User: How does this nanobody sit on its target, an archaeal dihydroneopterin aldolase?

Target sequence: MMSSTEKGESMLEDPLAVLLQRRGVTGVTTLALRDHVVEMELGILPEEQDRTQRIRFDVELHLIGAAAPAEDQIDQVLDYDFIIATIDAAAAGGRTNLLETVVADMLDTYMLPHEVEAASVTATKLDVYDGDAEVGCRMIRIRD

Starting nanobody: EVQLVESGGGLVQAGGSLRLSCVASGIILDSNKMAWYRQPPGNERDWVATIVGGYTLYADSVKGRFTVSRDNAKNTLYLQMNSLEPEDTATYYCWDQWYRIWGQGTLVTVSS

In silico complex, binder last:
């Protein structure tokens, strides 16, 4: 009955961003890539062998320290090319048995820059069950 | 067989420079995620720099002083280290994520 926007942007925010806010993390900039589809060799099922399948990636990086760029320089700033390069490297890496392994490896990379306070990777198999269902894995890392 | 071999380490005075090489054999370097790590004496292995595709990342302690690069024609990953400090003393290791292999390491000693 009363407004669903009582907490400002909470209805539109990613749950990880809300969690960071509750932990008192301020000055967060989120870089997000949605609906990036690549073909990968992945899986252990017989019907997955000798073929690629479409995997959709959704990635969010939550950065600290980007609130007021003191210099407009490109060499020190994380951007969407970092997100895409990591996905493309995973896709080029040959057959992997588990989607969870791919996602964990990607999070290891995304958490390397100190500026990344938290990251979320969702990977979705699009071609399982003749396309009648989507199954996937989502992992979140938060800097300790 | 897949192998990484580091070279270029040695003794250098503070403020000096070294260039490390990591030559890969049995694989083709392209957009693989590769990295440099270092292990100071008596300490754990620490991340130094990563290259993934053409994108490069650095630990805060080496930003502005170290540059990672890759020459795919030579199947070689490089680490250019400038303005070296005694704290940079460590064995430096090359890592490739595709094959999950380490090199044998090359020792860098920076004297004051």
């Amino acid at each position: 009955m009363m407004s669903s926007t009582e907490k400002g942007e909470s209805m539109l925010e990613d749950p990880l961003a809300v969690l960071l806010q509750r932990r008192g993390v301020t000055g967060v900039t989120t870089l997000a890539l949605r609906d990036h589809v690549v073909e990968m060799e992945l899986g252990i099922l017989p019907e997955e062998q000798d073929r690629t399948q479409r995997i959709r990636f959704d990635v969010e990086l939550h950065l600290i320290g980007a609130a007021a760029p003191a210099e407009d320089q490109i060499d020190q700033v994380l951007d969407y090319d970092f997100i895409i390069a990591t996905i493309d490297a995973a896709a080029a890496g040959g057959r992997t048995n588990l989607l969870e392994t791919v996602v964990a490896d990607m999070l290891d990379t995304y958490m390397l820059p100190h500026e990344v306070e938290a990251a979320s990777v969702t990977a979705t198999k699009l071609d399982v069950y003749d396309g009648d269902a989507e199954v996937g894995c989502r992992m979140i890392r938060i800097r300790d | 067989e897949v192998q990484l071999v580091e070279s270029g380490g040695g003794l250098v005075q503070a403020g000096g420079s070294l260039r490390l090489s990591c030559v890969a054999s049995g694989i083709i370097l392209d957009s693989n995620k590769m990295a440099w790590y270092r292990q100071p004496p008596g300490n754990e292995r620490d991340w130094v720099a990563t290259i993934v595709g053409g994108y490069t990342l650095y630990a805060d302690s080496v930003k502005g002083r170290f540059t990672v690069s890759r020459d795919n024609a030579k199947n070689t990953l490089y680490l250019q280290m400038n303005s070296l400090e005694p704290e940079d003393t460590a064995t430096y290791y090359c890592w490739d994520q595709w094959y999950r292999i380490w090199g044998q390491g090359t020792l860098v000693t920076v004297s004051s």

Expert: All structures and binding effects here are computed, not measured. With sequential numbering along each chain, the binder's Trp47, Thr50, Tyr55 and Leu57 cover a largely hydrophobic target patch around Phe82, Leu112 and Pro113. CDR3 reaches target Ala92, Gly93 and Asp105, while CDR1 meets target Thr109.

User: What happens with p.Tyr55Arg and p.Arg100Tyr? Tyr55 rests against target Asp81 and Phe82, and Arg100 forms a salt bridge with target Asp105.

Expert: Predicted binding is sharply reduced, with no reliable pose. Losing either the aromatic contact or the charge pair could be responsible.

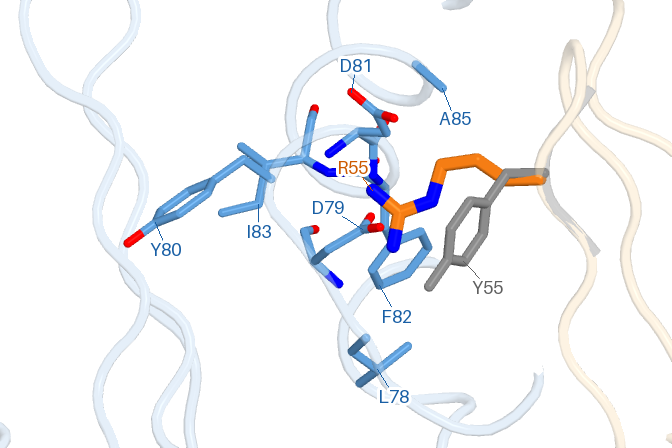
p.Tyr55Arg overlaid on the earlier pose near target Asp81 and Phe82, with the old side chain gray, the new orange and the target blue. Throughout, dashed lines are the polar contacts of just the one model drawn; the description keeps to bonds found in a majority of the models.

User: And p.Val52Ala, p.Tyr55Phe and p.Trp98Glu? Val52 grazes the target helix around Ala85, Tyr55 meets target Phe82, and Trp98 lies against target Ala92 and Gly93.

Expert: Together they are predicted to be very damaging. The model cannot place this variant with confidence, and no single mutation can be blamed.

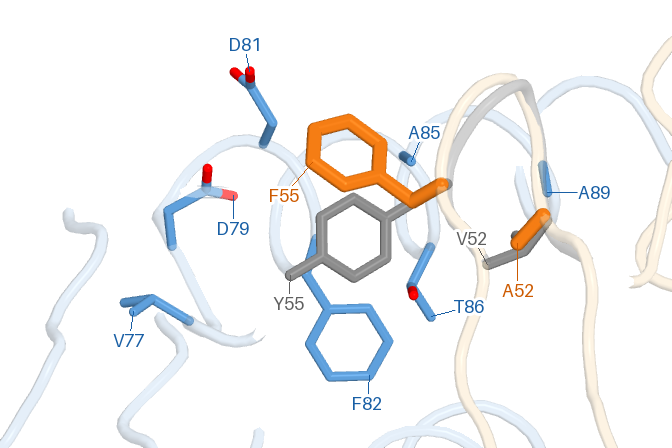
p.Tyr55Phe and p.Val52Ala overlaid on the earlier pose, near target Phe82 and Ala85.

User: What about p.Leu57Ile? This CDR2 leucine contacts target Phe82, Leu112 and Pro113.

Expert: It is predicted to be tolerated, and the start remains the running best. Isoleucine keeps those partners, and binder Tyr55 gains target Val77. The patch apparently accepts either isomer.

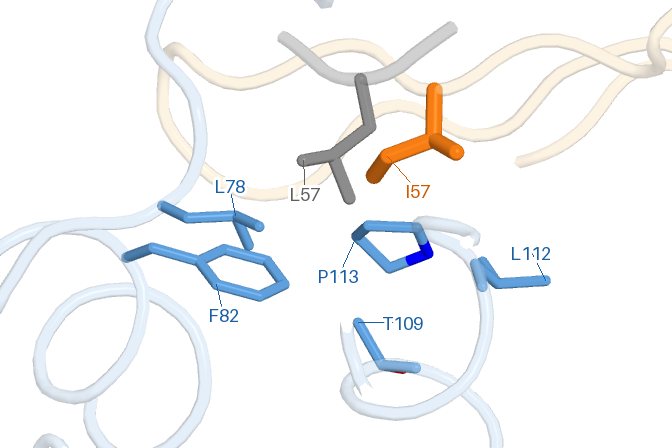
p.Leu57Ile beside target Phe82, Leu112 and Pro113.

User: Suppose p.Leu57Trp, on that patch, comes with p.Ser31Phe and p.Gln97His? Ser31 skims target Ala89, and Gln97 touches target Asp105.

Expert: This variant is expected to be a much weaker binder and has no dependable pose. Three new rings may be too bulky.

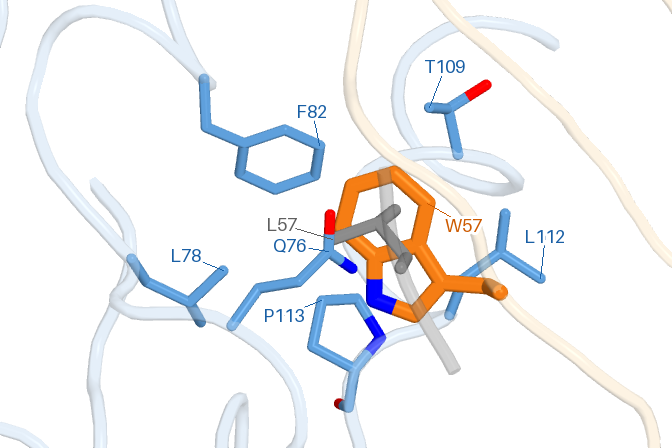
p.Leu57Trp beside target Phe82, Leu112 and Pro113.

User: How does p.Trp98Arg fare? The tryptophan touches target Ala92 and hydrogen-bonds to the backbone of target Gly93.

Expert: Predicted binding is essentially unchanged, so it is not kept. Arginine touches both residues and bonds to Ala92's backbone instead, suggesting the ring is dispensable.

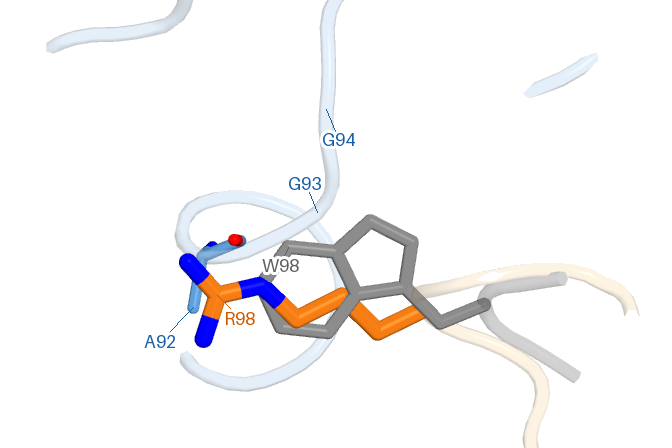
p.Trp98Arg beside target Ala92, Gly93 and Gly94.

User: What of p.Thr50Asn, p.Val52Leu and p.Leu57Arg? Thr50 and Leu57 share target Leu112, and Val52 brushes the helix.

Expert: Predicted affinity is far lower, and placement is uncertain. A charge on the hydrophobic patch is one plausible cause.

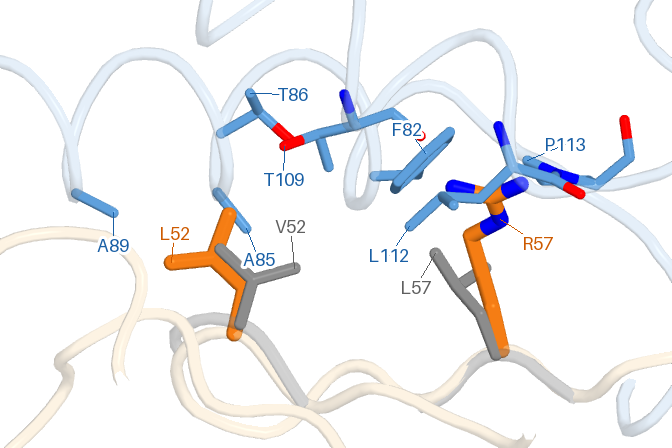
p.Leu57Arg and p.Val52Leu overlaid on the earlier pose, near target Phe82 and Leu112.

User: What if p.Leu57Ile, at the patch, is paired with p.Ser31Asn, where serine skims target Ala89?

Expert: The pair is predicted to be advantageous and becomes the running best. Since Ile57 alone is neutral, Asn31 or the combination probably matters. Both positions keep their old contacts, leaving the gain unexplained.

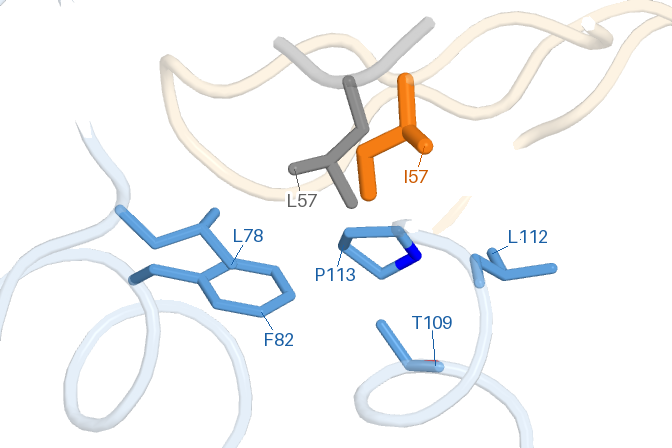
p.Leu57Ile beside target Phe82, Leu112 and Pro113.

User: And p.Tyr55Asn alone? The tyrosine here leans on target Phe82.

Expert: It is predicted to be severely damaging, leaving no trustworthy pose. This isolates position 55: a small amide probably cannot replace a broad ring against phenylalanine.

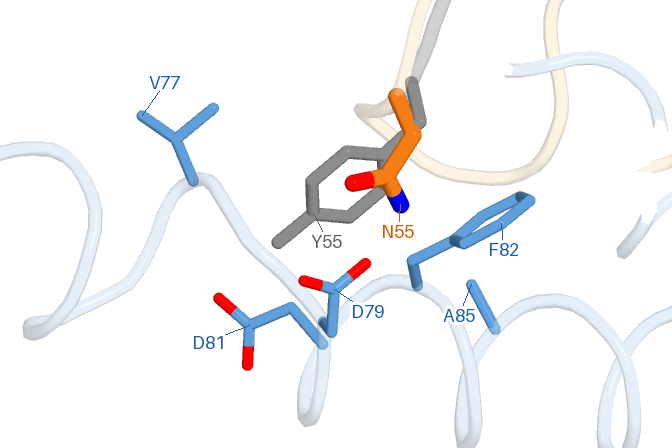
p.Tyr55Asn near target Asp79, Asp81 and Phe82.

User: What does p.Gly53Leu do? This CDR2 glycine only grazes target Ala85.

Expert: Predicted binding is reduced. Leucine makes fuller contact with Ala85, but its bulk may be awkward in this pose, or the loop may miss glycine's flexibility.

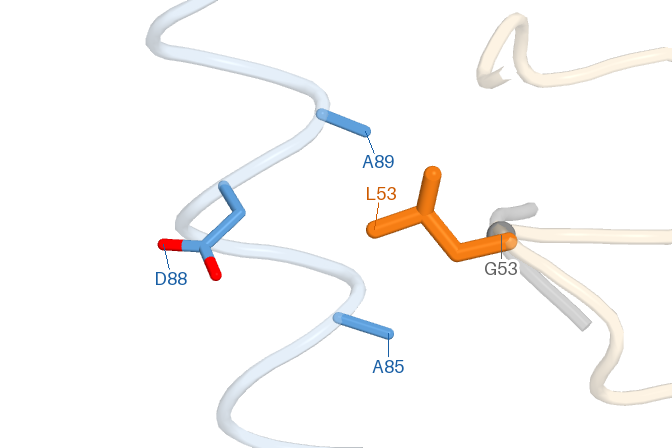
p.Gly53Leu beside target Ala85, Asp88 and Ala89.

User: And p.Gly53Leu, by that alanine, with p.Leu29Ile and p.Arg100Lys? Leu29 has no steady target partner, while Arg100 pairs with target Asp105.

Expert: A much weaker binder is expected, with its position unresolved. Leu53 is already unfavorable in this background, but the other mutations' shares are unknown.

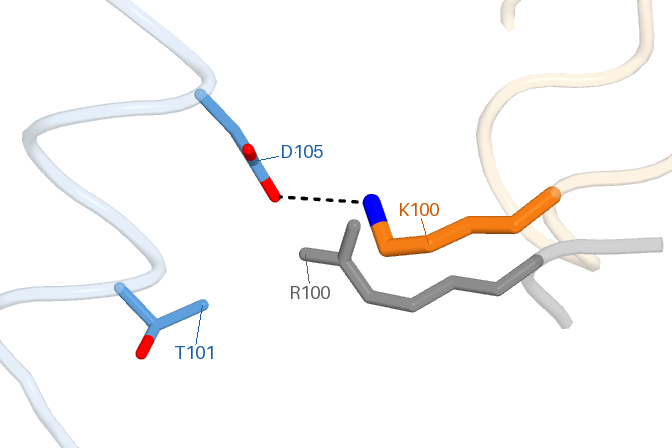
p.Arg100Lys near target Thr101 and Asp105.

User: How about p.Tyr55Gly and p.Arg100Phe, at the contacts with target Phe82 and Asp105 respectively?

Expert: Predicted affinity is drastically lower, and no clear pose emerges. Glycine has no side chain to cover Phe82, and phenylalanine cannot form a salt bridge; either could matter.

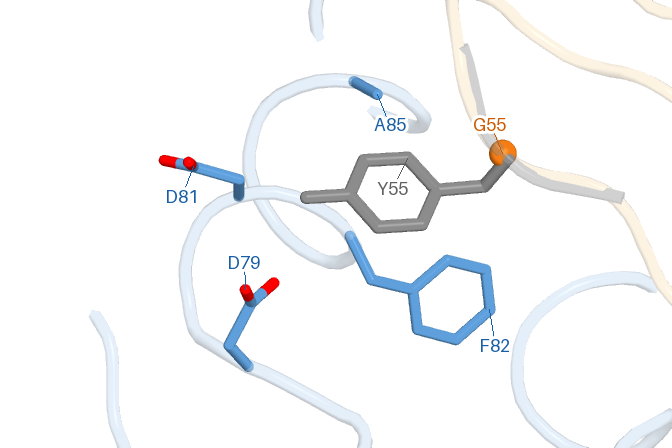
p.Tyr55Gly overlaid on the earlier pose, near target Asp81 and Phe82.

User: What about p.Trp98Asn? In the running best, Trp98 touches target Ala89, Gly93 and Gly94, and bonds to Ala89's backbone.

Expert: Predicted binding is improved, making this the running best. Asn98 hydrogen-bonds to the backbones of target Ala89 and Gly93. Binder Tyr99 gains target Gly93 and a bond to Gly94's backbone, while binder Val52 settles against target Thr86. A compact amide may suit this exposed backbone and make room for its neighbors.

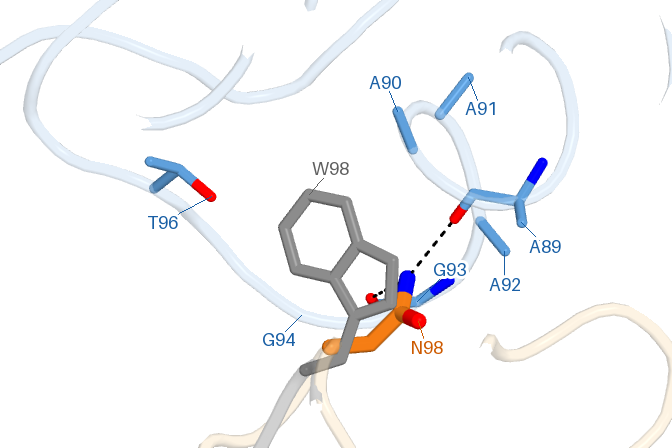
p.Trp98Asn beside target Ala89, Gly93 and Gly94.

User: And p.Thr50Gln, p.Tyr55Arg and p.Ile57Leu? Thr50 and Ile57 touch target Leu112, while Tyr55 now bonds to target Asp79 and contacts Asp81, Phe82 and Ala85.

Expert: The set is predicted to be highly damaging, without a credible pose. Leucine serves at 57 in the start, so suspicion falls more on the other mutations.

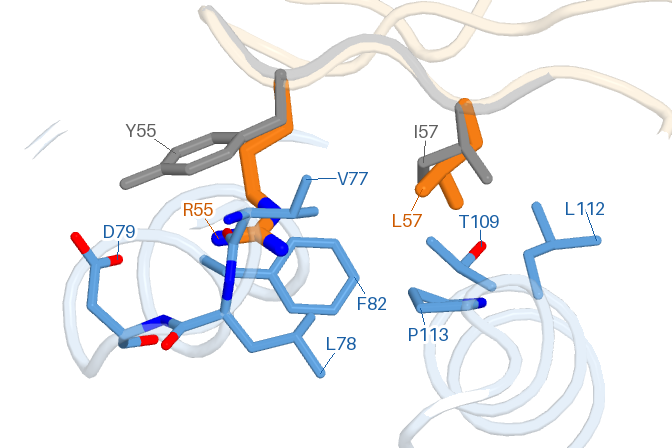
p.Tyr55Arg and p.Ile57Leu overlaid on the earlier pose, near target Asp79, Phe82 and Leu112.

User: What follows from p.Lys33Val, p.Gly53Leu and p.Arg100Lys? Lys33 hydrogen-bonds to target Thr109, Gly53 grazes target Ala85, and Arg100 pairs with target Asp105.

Expert: This variant is expected to be a stronger binder and becomes the running best. The pose shifts: Leu53 lies against target Asp88 and Ala89, Val33 only brushes target Ala89 and Thr109, and Lys100 keeps the salt bridge. Binder Asn31 and Val52 gain target Ala92 and Ala85 respectively, although Asn98 loses its bond to Ala89 and binder Asp60 nears the like-charged target Glu115. Shortening residue 33 may allow a seating that accommodates leucine, but no variant isolates this.

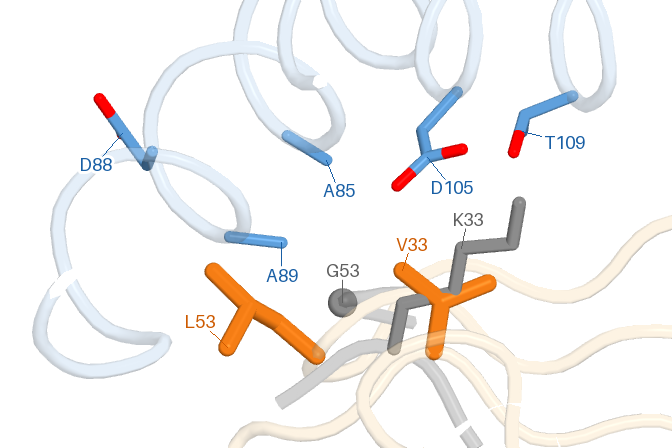
p.Lys33Val and p.Gly53Leu near target Asp88, Ala89 and Thr109.

User: What about p.Val52His and p.Leu53Phe? Val52 sits against target Ala85 and Thr86, and Leu53 against target Asp88 and Ala89.

Expert: Predicted binding is greatly reduced. Phe53 keeps leucine's partners, and His52 adds target Phe82, Ala89 and hydrogen bonds to Thr86. However, binder Thr50 and Ile57 lose target Leu112, and binder Gln97 loses its packing against target Asp105. The rings may prop the binder away from these more valuable contacts.

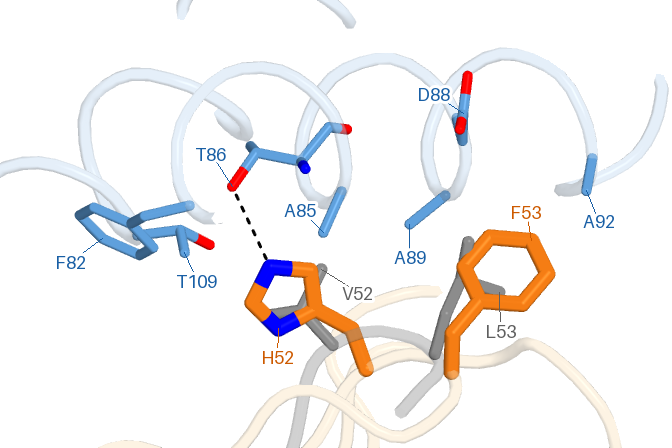
p.Val52His and p.Leu53Phe beside target Thr86, Asp88 and Ala89.

User: And p.Val52Asn, p.Tyr55Ile and p.Ile57Phe? Val52 meets the helix, while Tyr55 and Ile57 share target Phe82.

Expert: Predicted affinity is much lower, with no convincing placement. Losing the tyrosine might suffice, though all three mutations alter the hydrophobic face.

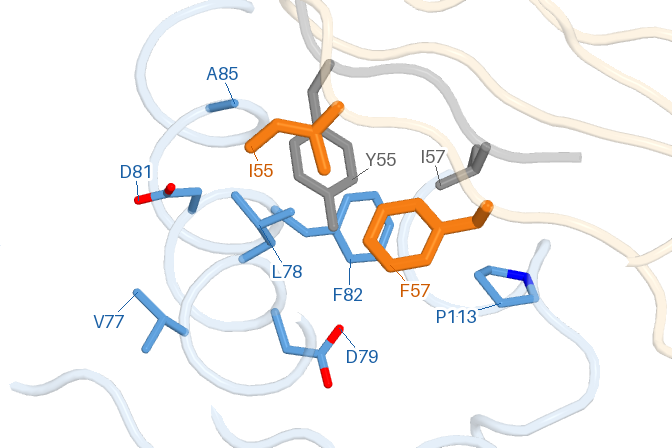
p.Ile57Phe and p.Tyr55Ile near target Asp79, Phe82 and Pro113.

User: How does p.Asn31Val fare? Asn31 rests on target Ala92.

Expert: It is predicted to be tolerated without a clear gain, so Asn31 stays. Valine keeps the contact, suggesting the amide is not essential in this pose.

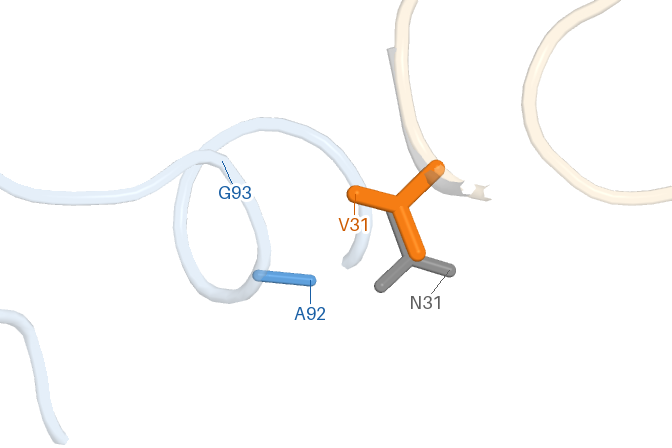
p.Asn31Val beside target Ala92 and Gly93.

User: What of p.Val52Glu, p.Tyr55Trp and p.Ile57Pro? Val52 contacts target Ala85 and Thr86, Tyr55 bonds to target Asp79, and Ile57 covers the patch.

Expert: The combination is predicted to be very damaging, and the pose is undetermined. A buried charge, a larger ring or a proline-distorted backbone could each contribute.

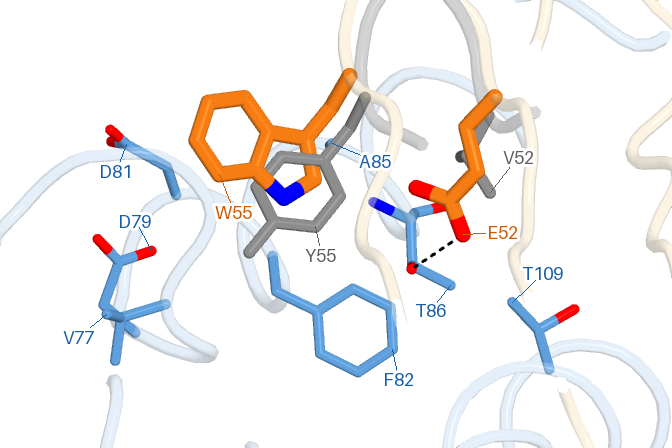
p.Tyr55Trp and p.Val52Glu near target Asp79, Phe82 and Thr86.

User: Which design is best overall, and what does this target want?

Expert: The best carries p.Ser31Asn, p.Lys33Val, p.Gly53Leu, p.Leu57Ile, p.Trp98Asn and p.Arg100Lys. Its predicted affinity is far higher than the start's, with a confidently modelled interface.

Final nanobody: EVQLVESGGGLVQAGGSLRLSCVASGIILDNNVMAWYRQPPGNERDWVATIVLGYTIYADSVKGRFTVSRDNAKNTLYLQMNSLEPEDTATYYCWDQNYKIWGQGTLVTVSS

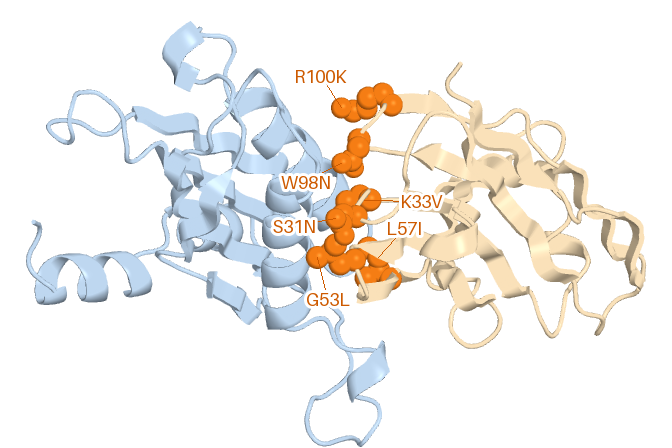
The final complex, with the target pale blue, the binder pale orange and side chains differing from the start as orange spheres.

The predictions favor covering target Phe82, Leu112 and Pro113 with binder Trp47, Thr50 and isoleucine or leucine at 57. They favor Tyr55, its ring against target Phe82 and its hydroxyl available to target Asp79. Along the helix, they favor aliphatic Val52, with Leu53 helping only in the company of Val33 and Lys100.

Around this core, they favor a small amide at binder 98, Gln97 bonding to target Asp105 and Thr109, and a positive charge at binder 100 for Asp105. Framework Asp60 and Lys63 pair with target His114 and Glu115 respectively. The predictions disfavor replacing Tyr55, putting rings at both 52 and 53, and adding charge or bulk at 57, although most of that evidence comes from combined mutations.